Interviewer: Which surface does this nanobody cover on its target, a CdiI C-terminal domain-containing protein from Pectobacteriaceae?

The target sequence is: MVNIQDIDTEINIYPIEKIENEDMQDTAYDAWLKMYIELTAKGIKFNAEWGCYISDLKELHKKLTEIKNNDFPTRYLFSPNENMVSLNFEKNGSETYCVEYTLHTDIRSDTYVRGISYIDIPTMESLIIGVKNLIDY

The starting nanobody sequence is: EVQLVESGGGLVQPGRSLTLSCAASGFTLSGNFMGWYRQAPGKQRELVAAITPANTFYADSVKGRFTISRDNAKNSIYLQMNSLRPEDTALYYCAAVLKSRHARWYWGQGTQVTVSS

In silico complex, binder last:
């Protein structure tokens, strides 16, 4: 599970089901992970089902690890397939990270929630572990 | 120290009801993800129902028939399964993800539900 939390905002991402590619690993795309995302922020509740490839999550895990370790680059836009869920990560000083989120109600919706959360080192560490747990689901 | 213990599985006829229970120890339910997953032979594990501080989720295949609930005093979750079908036959797992434990998964051993005439 992924958890992104600050004083006013909580985002949680849970696995629902892993769906294998019918062609069984003959492309660059591995399994599709169907997930649930929920957000609570000052009078706003948002939730949706979404998904991405396991390879998208592996890239996210790699990039977050590089950002935490102060490796170049110090920012990463996670916006897999169709941009339904977009998370923009950036180092914000020596001990904090900025996470800008844009969450659409569905792939073709003009309706979305956008905001910014600031997270500390322990929260970034837990986030990286949470992404690994989605990969290993 | 963290443990999840499922109970309430069994053999039932189609159309009947069953209640699964999951007793948690070593942590409190509030603030954590709790859910029921199931796995039928030859199939992948799937989320059936989940309860979080913010929301409740149901798989499409069980909406309107299954209800997840939480009793904080007993530190337990339940799955009320009504109108059972042969397709509901599976090993049902209680699952938890604890924020305080680096978002680790904890799983029970599972309880078998068999729906057969």
């Amino acid at each position: 599970m992924v958890n992104i939390q600050d004083i006013d905002t909580e985002i949680n991402i849970y696995p629902i089901e892993k769906i294998e590619n019918e062609d069984m690993q003959d492309t660059a795309y591995d399994a599709w992970l169907k997930m649930y995302i929920e957000l609570t922020a000052k009078g706003i509740k948002f939730n949706a089902e979404w998904g991405c490839y396991i390879s998208d999550l592996k890239e996210l895990h790699k990039k977050l690890t590089e950002i935490k370790n102060n490796d170049f680059p110090t920012r990463y836009l996670f916006s897999p397939n169709e941009n339904m869920v977009s998370l923009n990560f950036e180092k914000n000083g020596s001990e904090t990270y900025c996470v800008e989120y844009t969450l659409h109600t569905d792939i073709r919706s003009d309706t979305y929630v956008r905001g910014i959360s600031y997270i500390d080192i322990p929260t970034m560490e837990s986030l990286i572990i949470g992404v690994k747990n989605l990969i290993d689901y | 120290e963290v443990q999840l213990v499922e109970s309430g599985g069994g053999l039932v006829q189609p159309g009947r009801s069953l209640t699964l229970s999951c007793a948690a120890s070593g942590f409190t339910l509030s603030g954590n993800f709790m859910g029921w997953y199931r796995q039928a032979p030859g199939k992948q594990r799937e989320l059936v129902a989940a309860i979080t501080p913010a929301n409740t989720f149901y798989a499409d295949s069980v909406k309107g028939r299954f209800t997840i609930s939480r009793d904080n005093a007993k530190n337990s979750i339940y799955l009320q399964m009504n109108s059972l079908r042969p397709e509901d036959t599976a090993l049902y797992y209680c699952a938890a993800v604890l924020k305080s434990r680096h978002a680790r998964w904890y799983w029970g051993q599972g309880t078998q539900v068999t729906v057969s005439s």

Designer: It covers a set of strands and part of a neighbouring helix. Numbering runs sequentially along each chain, with no antibody scheme. The binder's framework residues Y37 and L47 hydrogen-bond to the target backbone at P15 and I16. Its CDR2 loop lies over target Y14, Y36, E38 and E49, while CDR3 reaches target M1, E10 and N133. All these structures and binding effects, however plausible, are computed rather than measured.

Interviewer: Each variant is compared with the best so far, the parent sequence. Is predicted binding worse or better with T52→A/K99→R?

Designer: Worse. In the parent, binder T52 rests against target Y14 and E38 and hydrogen-bonds to the latter, while binder K99 forms a salt bridge with target E10. The variant cannot be placed reliably, so its contacts are unknown, and neither mutation can be blamed alone.

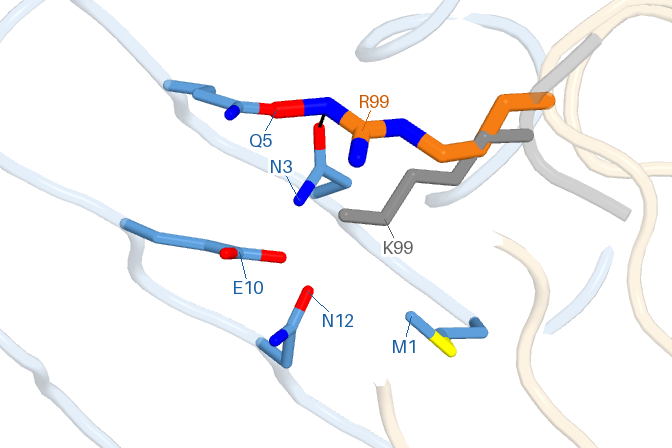
K99→R near target M1, N3, Q5, E10 and N12, with the old side chain gray, the new one orange and target residues blue. These views use one predicted model apiece and draw its polar contacts as dashes; the description keeps to bonds found in a majority of the models.

Interviewer: Is T52→G alone a predicted improvement or a regression?

Designer: A regression, again without a dependable bound structure. Glycine lacks both the hydroxyl and the methyl group of threonine, so it probably gives up the hydrogen bond to target E38 and the packing against Y14. The starting sequence remains the parent.

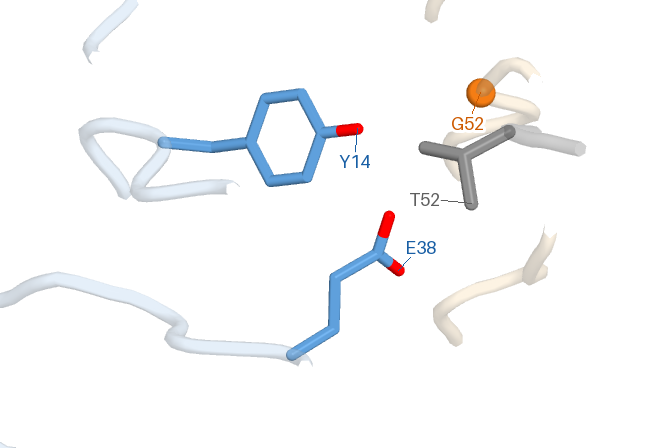
T52→G beside target Y14 and E38.

Interviewer: Tell me whether H102→P leaves modelled binding better or worse.

Designer: Better, and it is carried forward. In CDR3, histidine only grazes the target helix at S126 and I129, whereas proline settles against both. Neighbouring binder R101 gains a salt bridge to target D120 and contacts with P122 and T123, although binder A54 loses its backbone hydrogen bond to target K45. Proline restricts the backbone and may hold the loop in a suitable shape.

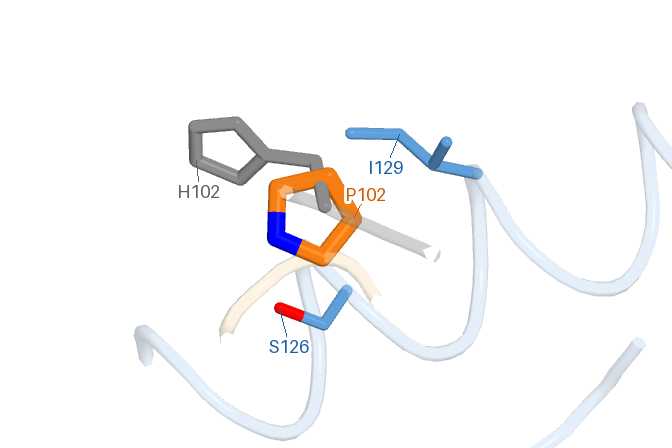
H102→P beside target S126 and I129.

Interviewer: After A54→P/V97→R, does predicted binding go down?

Designer: Yes, sharply. In the parent, binder A54 skims target E38, T40 and K45, and binder V97 sits against target M1. The variant has no reliable placement. Proline might distort CDR2, or the long, charged arginine might fit poorly where valine sits, but the effects cannot be separated.

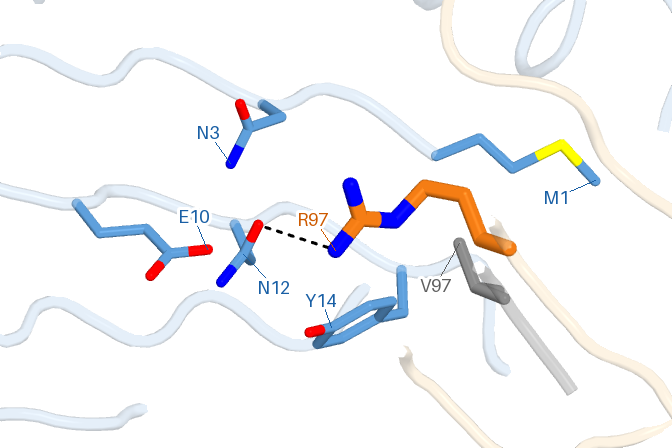
V97→R near target M1, N3, E10, N12 and Y14.

Interviewer: Does A54→I/F57→Y bring stronger predicted binding?

Designer: Yes, much stronger, and both mutations join the parent sequence. Isoleucine packs against target E38, T40 and K45, which alanine hardly reaches. Tyrosine keeps the ring contacts with target I16, Y36 and E49 and adds a hydrogen bond to E49. Binder N55 also regains its hydrogen bond to target Y36. Fuller packing and the new hydroxyl plausibly both help, but the credit belongs to the pair.

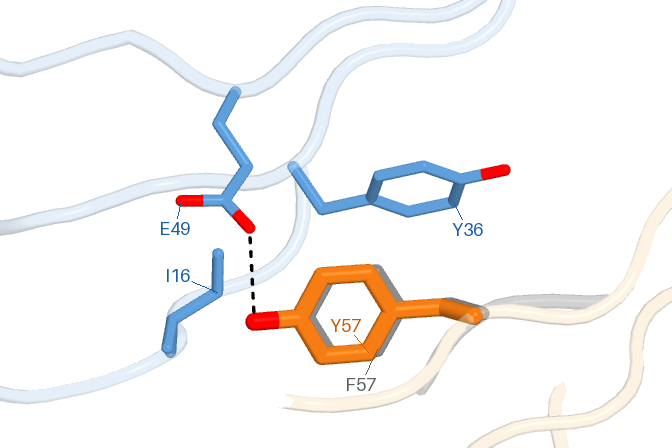
F57→Y among target I16, Y36 and E49.

Interviewer: Is computed binding worse or better with N55→A/Y57→V?

Designer: Worse. Alanine gives up asparagine's hydrogen bonds to target Y36 and N47. Valine still meets target Y36 but loses I16 and E49, and binder T52 stops packing against target E38. Both replacements seem too short to cover these strands, though their shares of the loss are unknown.

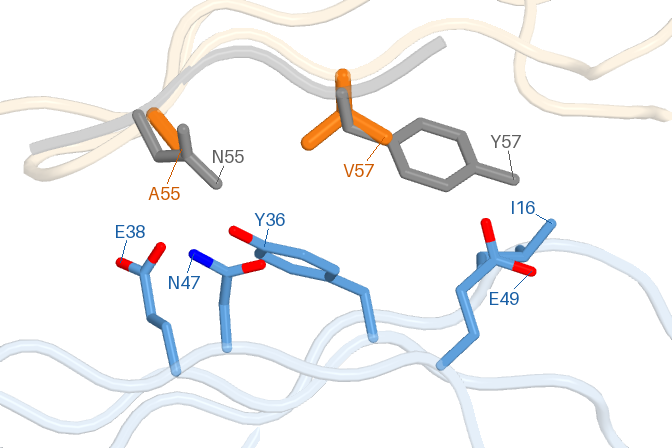
N55→A/Y57→V with target I16, Y36, E38, N47 and E49.

Interviewer: Is I54→G/N55→H expected to be an improvement or a regression?

Designer: A large regression. Glycine leaves only a faint contact with target K45 in place of isoleucine's packing. Histidine trades the hydrogen bonds to target Y36 and N47 for others to T40 and the L39 backbone, and lies against E38, K45 and F46. These new contacts apparently fail to offset what the pair removes.

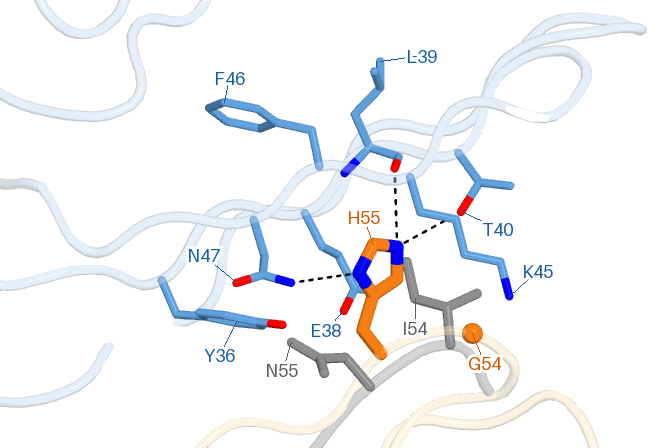
I54→G/N55→H with target Y36, E38, L39, T40, K45, F46 and N47.

Interviewer: Tell me whether F33→I leaves predicted binding better or worse.

Designer: Far worse. Either side chain at this CDR1 position touches target Y14, although binder V97 loses its own contact with that tyrosine. The contacts hardly explain so large a drop. A flat aromatic ring may fit against target Y14 in a way that a branched side chain cannot.

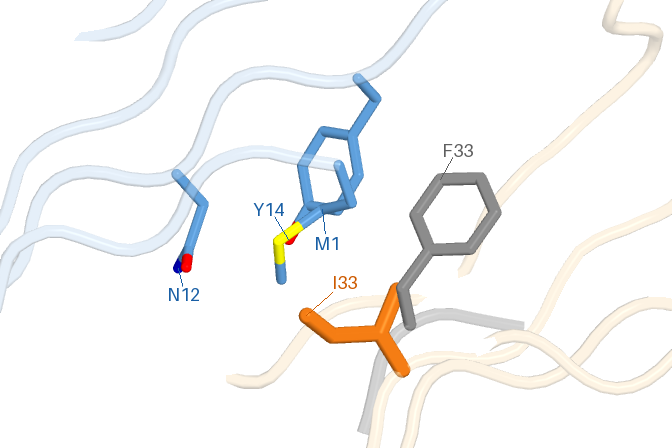
F33→I near target M1, N12 and Y14.

Interviewer: With N55→Y, does modelled binding fall?

Designer: Yes, steeply. Tyrosine lies against target K45, F46 and N47 and hydrogen-bonds to the backbone of the first two, but asparagine's bonds to target Y36 and N47 disappear. Because this mutation stands alone, it suggests that the site prefers a compact amide to a bulky ring.

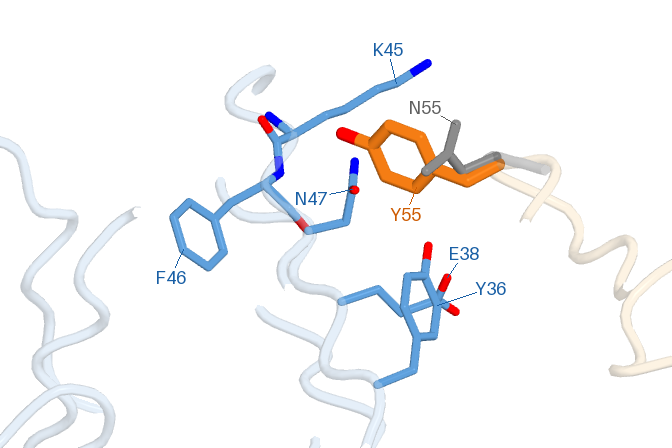
N55→Y among target Y36, E38, K45, F46 and N47.

Interviewer: Does N55→L/K99→L strengthen predicted binding?

Designer: No, it weakens it greatly. Binder L55 touches target N47, but its side chain cannot form asparagine's hydrogen bonds. Binder L99 meets target M1, and the salt bridge to E10 is gone. Hydrophobic contact seems a poor substitute for these polar pairings, though either mutation could dominate.

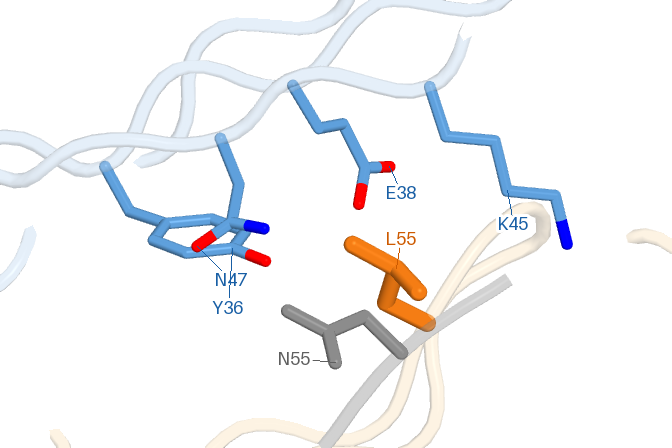
N55→L near target Y36, E38, K45 and N47.

Interviewer: Is binding expected to be worse or better with I54→N?

Designer: Worse. Asparagine only brushes target E38, T40 and K45, where isoleucine fits closely, and binder N55 swaps its hydrogen bond to target Y36 for one to E38. Although those target residues are polar, their carbon atoms probably offer a good resting place for a hydrophobic side chain.

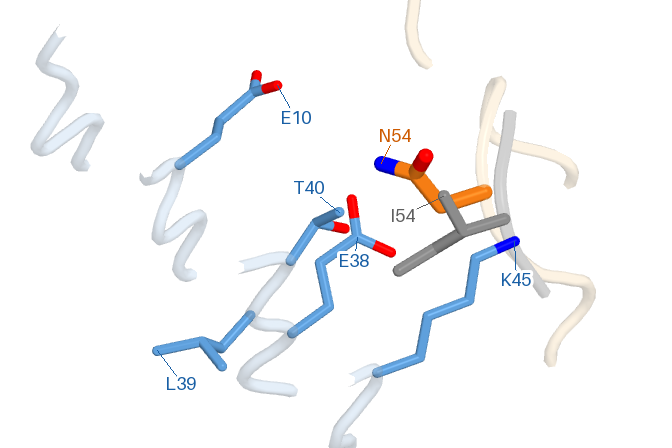
I54→N beside target E10, E38, L39, T40 and K45.

Interviewer: In predicted binding, is A103→S an improvement or a regression?

Designer: An improvement, and it enters the parent sequence. Alanine touches target M1, whereas serine sits against target I129 and makes a backbone hydrogen bond to N133 on the helix. Binder I54 gains contact with target E10 and L39, while binder N55 loses its bond to target N47, and binder R101 its salt bridge. The benefit may come from CDR3 repositioning more than from the hydroxyl itself.

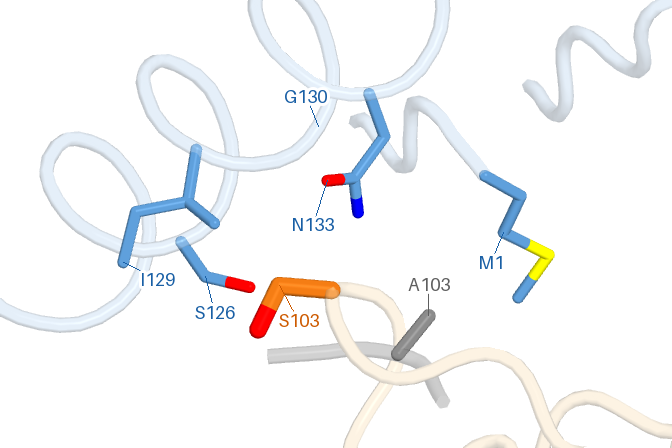
A103→S with target M1, S126, I129, G130 and N133.

Interviewer: Tell me whether T52→G leaves this parent's computed binding better or worse.

Designer: Far worse. Glycine scarcely reaches target Y14 and E38, and threonine's hydrogen bond to E38 is lost. Binder N55 also lets go of target Y36, making a backbone hydrogen bond with E38 instead. With glycine unfavorable in both backgrounds, threonine probably helps seat CDR2.

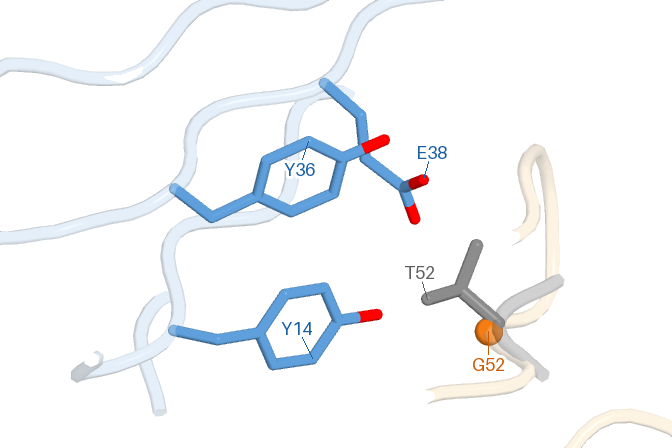
T52→G near target Y14, Y36 and E38.

Interviewer: After Y57→W/P102→M, does predicted binding drop?

Designer: Yes, it drops. Tryptophan keeps tyrosine's partners, including the hydrogen bond to target E49. In this parent, binder P102 rests on target M1 and N3 and pairs backbones with M1; methionine exchanges that for contact with target I129. Binder W105 also loses target M1 and Y14. That hints at a disturbed CDR3, without clearing the mutation at 57.

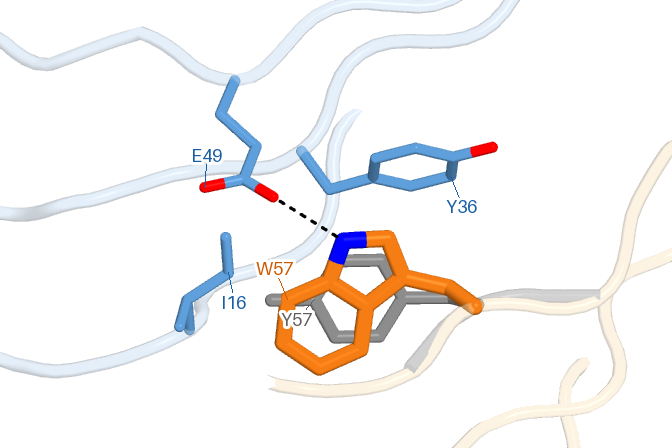
Y57→W among target I16, Y36 and E49.

Interviewer: Does F33→W produce stronger modelled binding?

Designer: No, it roughly matches the parent, which keeps phenylalanine. Tryptophan retains target Y14 and adds M1, while binder T52 and I54 lose some packing. Set beside the isoleucine result, this suggests that an aromatic ring matters here and that extra size adds little.

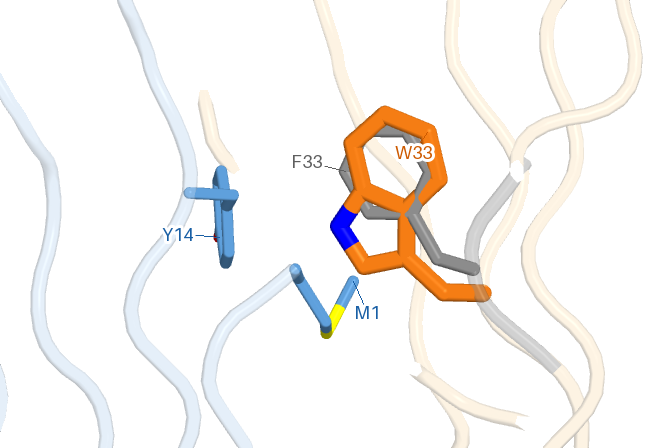
F33→W beside target M1 and Y14.

Interviewer: Is predicted binding worse or better with K99→H?

Designer: Neither; it is about unchanged, and lysine stays. Histidine replaces the salt bridge to target E10 with hydrogen bonds to target Q5 and E10, and also rests against E10. Hydrogen bonding and packing can apparently stand in for the charge pair.

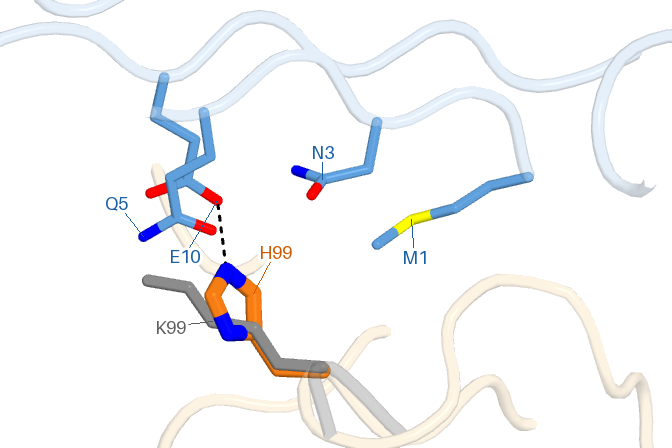
K99→H near target M1, N3, Q5 and E10.

Interviewer: Which design comes out best overall?

Designer: The one carrying A54→I/F57→Y/H102→P/A103→S. It is predicted to bind far better than the start, with a confidently modelled interface.

Its sequence is: EVQLVESGGGLVQPGRSLTLSCAASGFTLSGNFMGWYRQAPGKQRELVAAITPINTYYADSVKGRFTISRDNAKNSIYLQMNSLRPEDTALYYCAAVLKSRPSRWYWGQGTQVTVSS

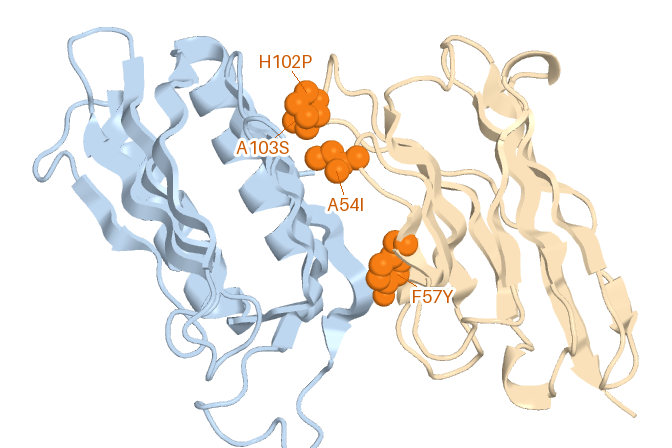
The final complex, with the target pale blue, the binder pale orange and side chains that differ from the start as orange spheres.

Interviewer: What does this target want from a binder?

Designer: The predictions favor close coverage of its strands, with binder framework Y37 and L47 holding the target backbone at P15 and I16. They favor an aromatic ring at binder position 33 against target Y14, threonine at 52 bonding to target E38, and asparagine at 55 bonding to target Y36. Hydrophobic isoleucine suits binder position 54, over target E38 and T40, and its companion mutation, tyrosine at 57, offers both a ring and a hydrogen bond to target E49.

In CDR3, they favor lysine or histidine at 99 facing target E10, with proline at 102 and serine at 103 setting the loop against the target's N-terminus and helix. They argue against glycine at binder position 52, isoleucine at 33, asparagine at 54 and a bulky ring at 55. Paired mutations also cast doubt on shrinking CDR2 side chains, making 55 and 99 hydrophobic, and combining proline at 54 with arginine at 97.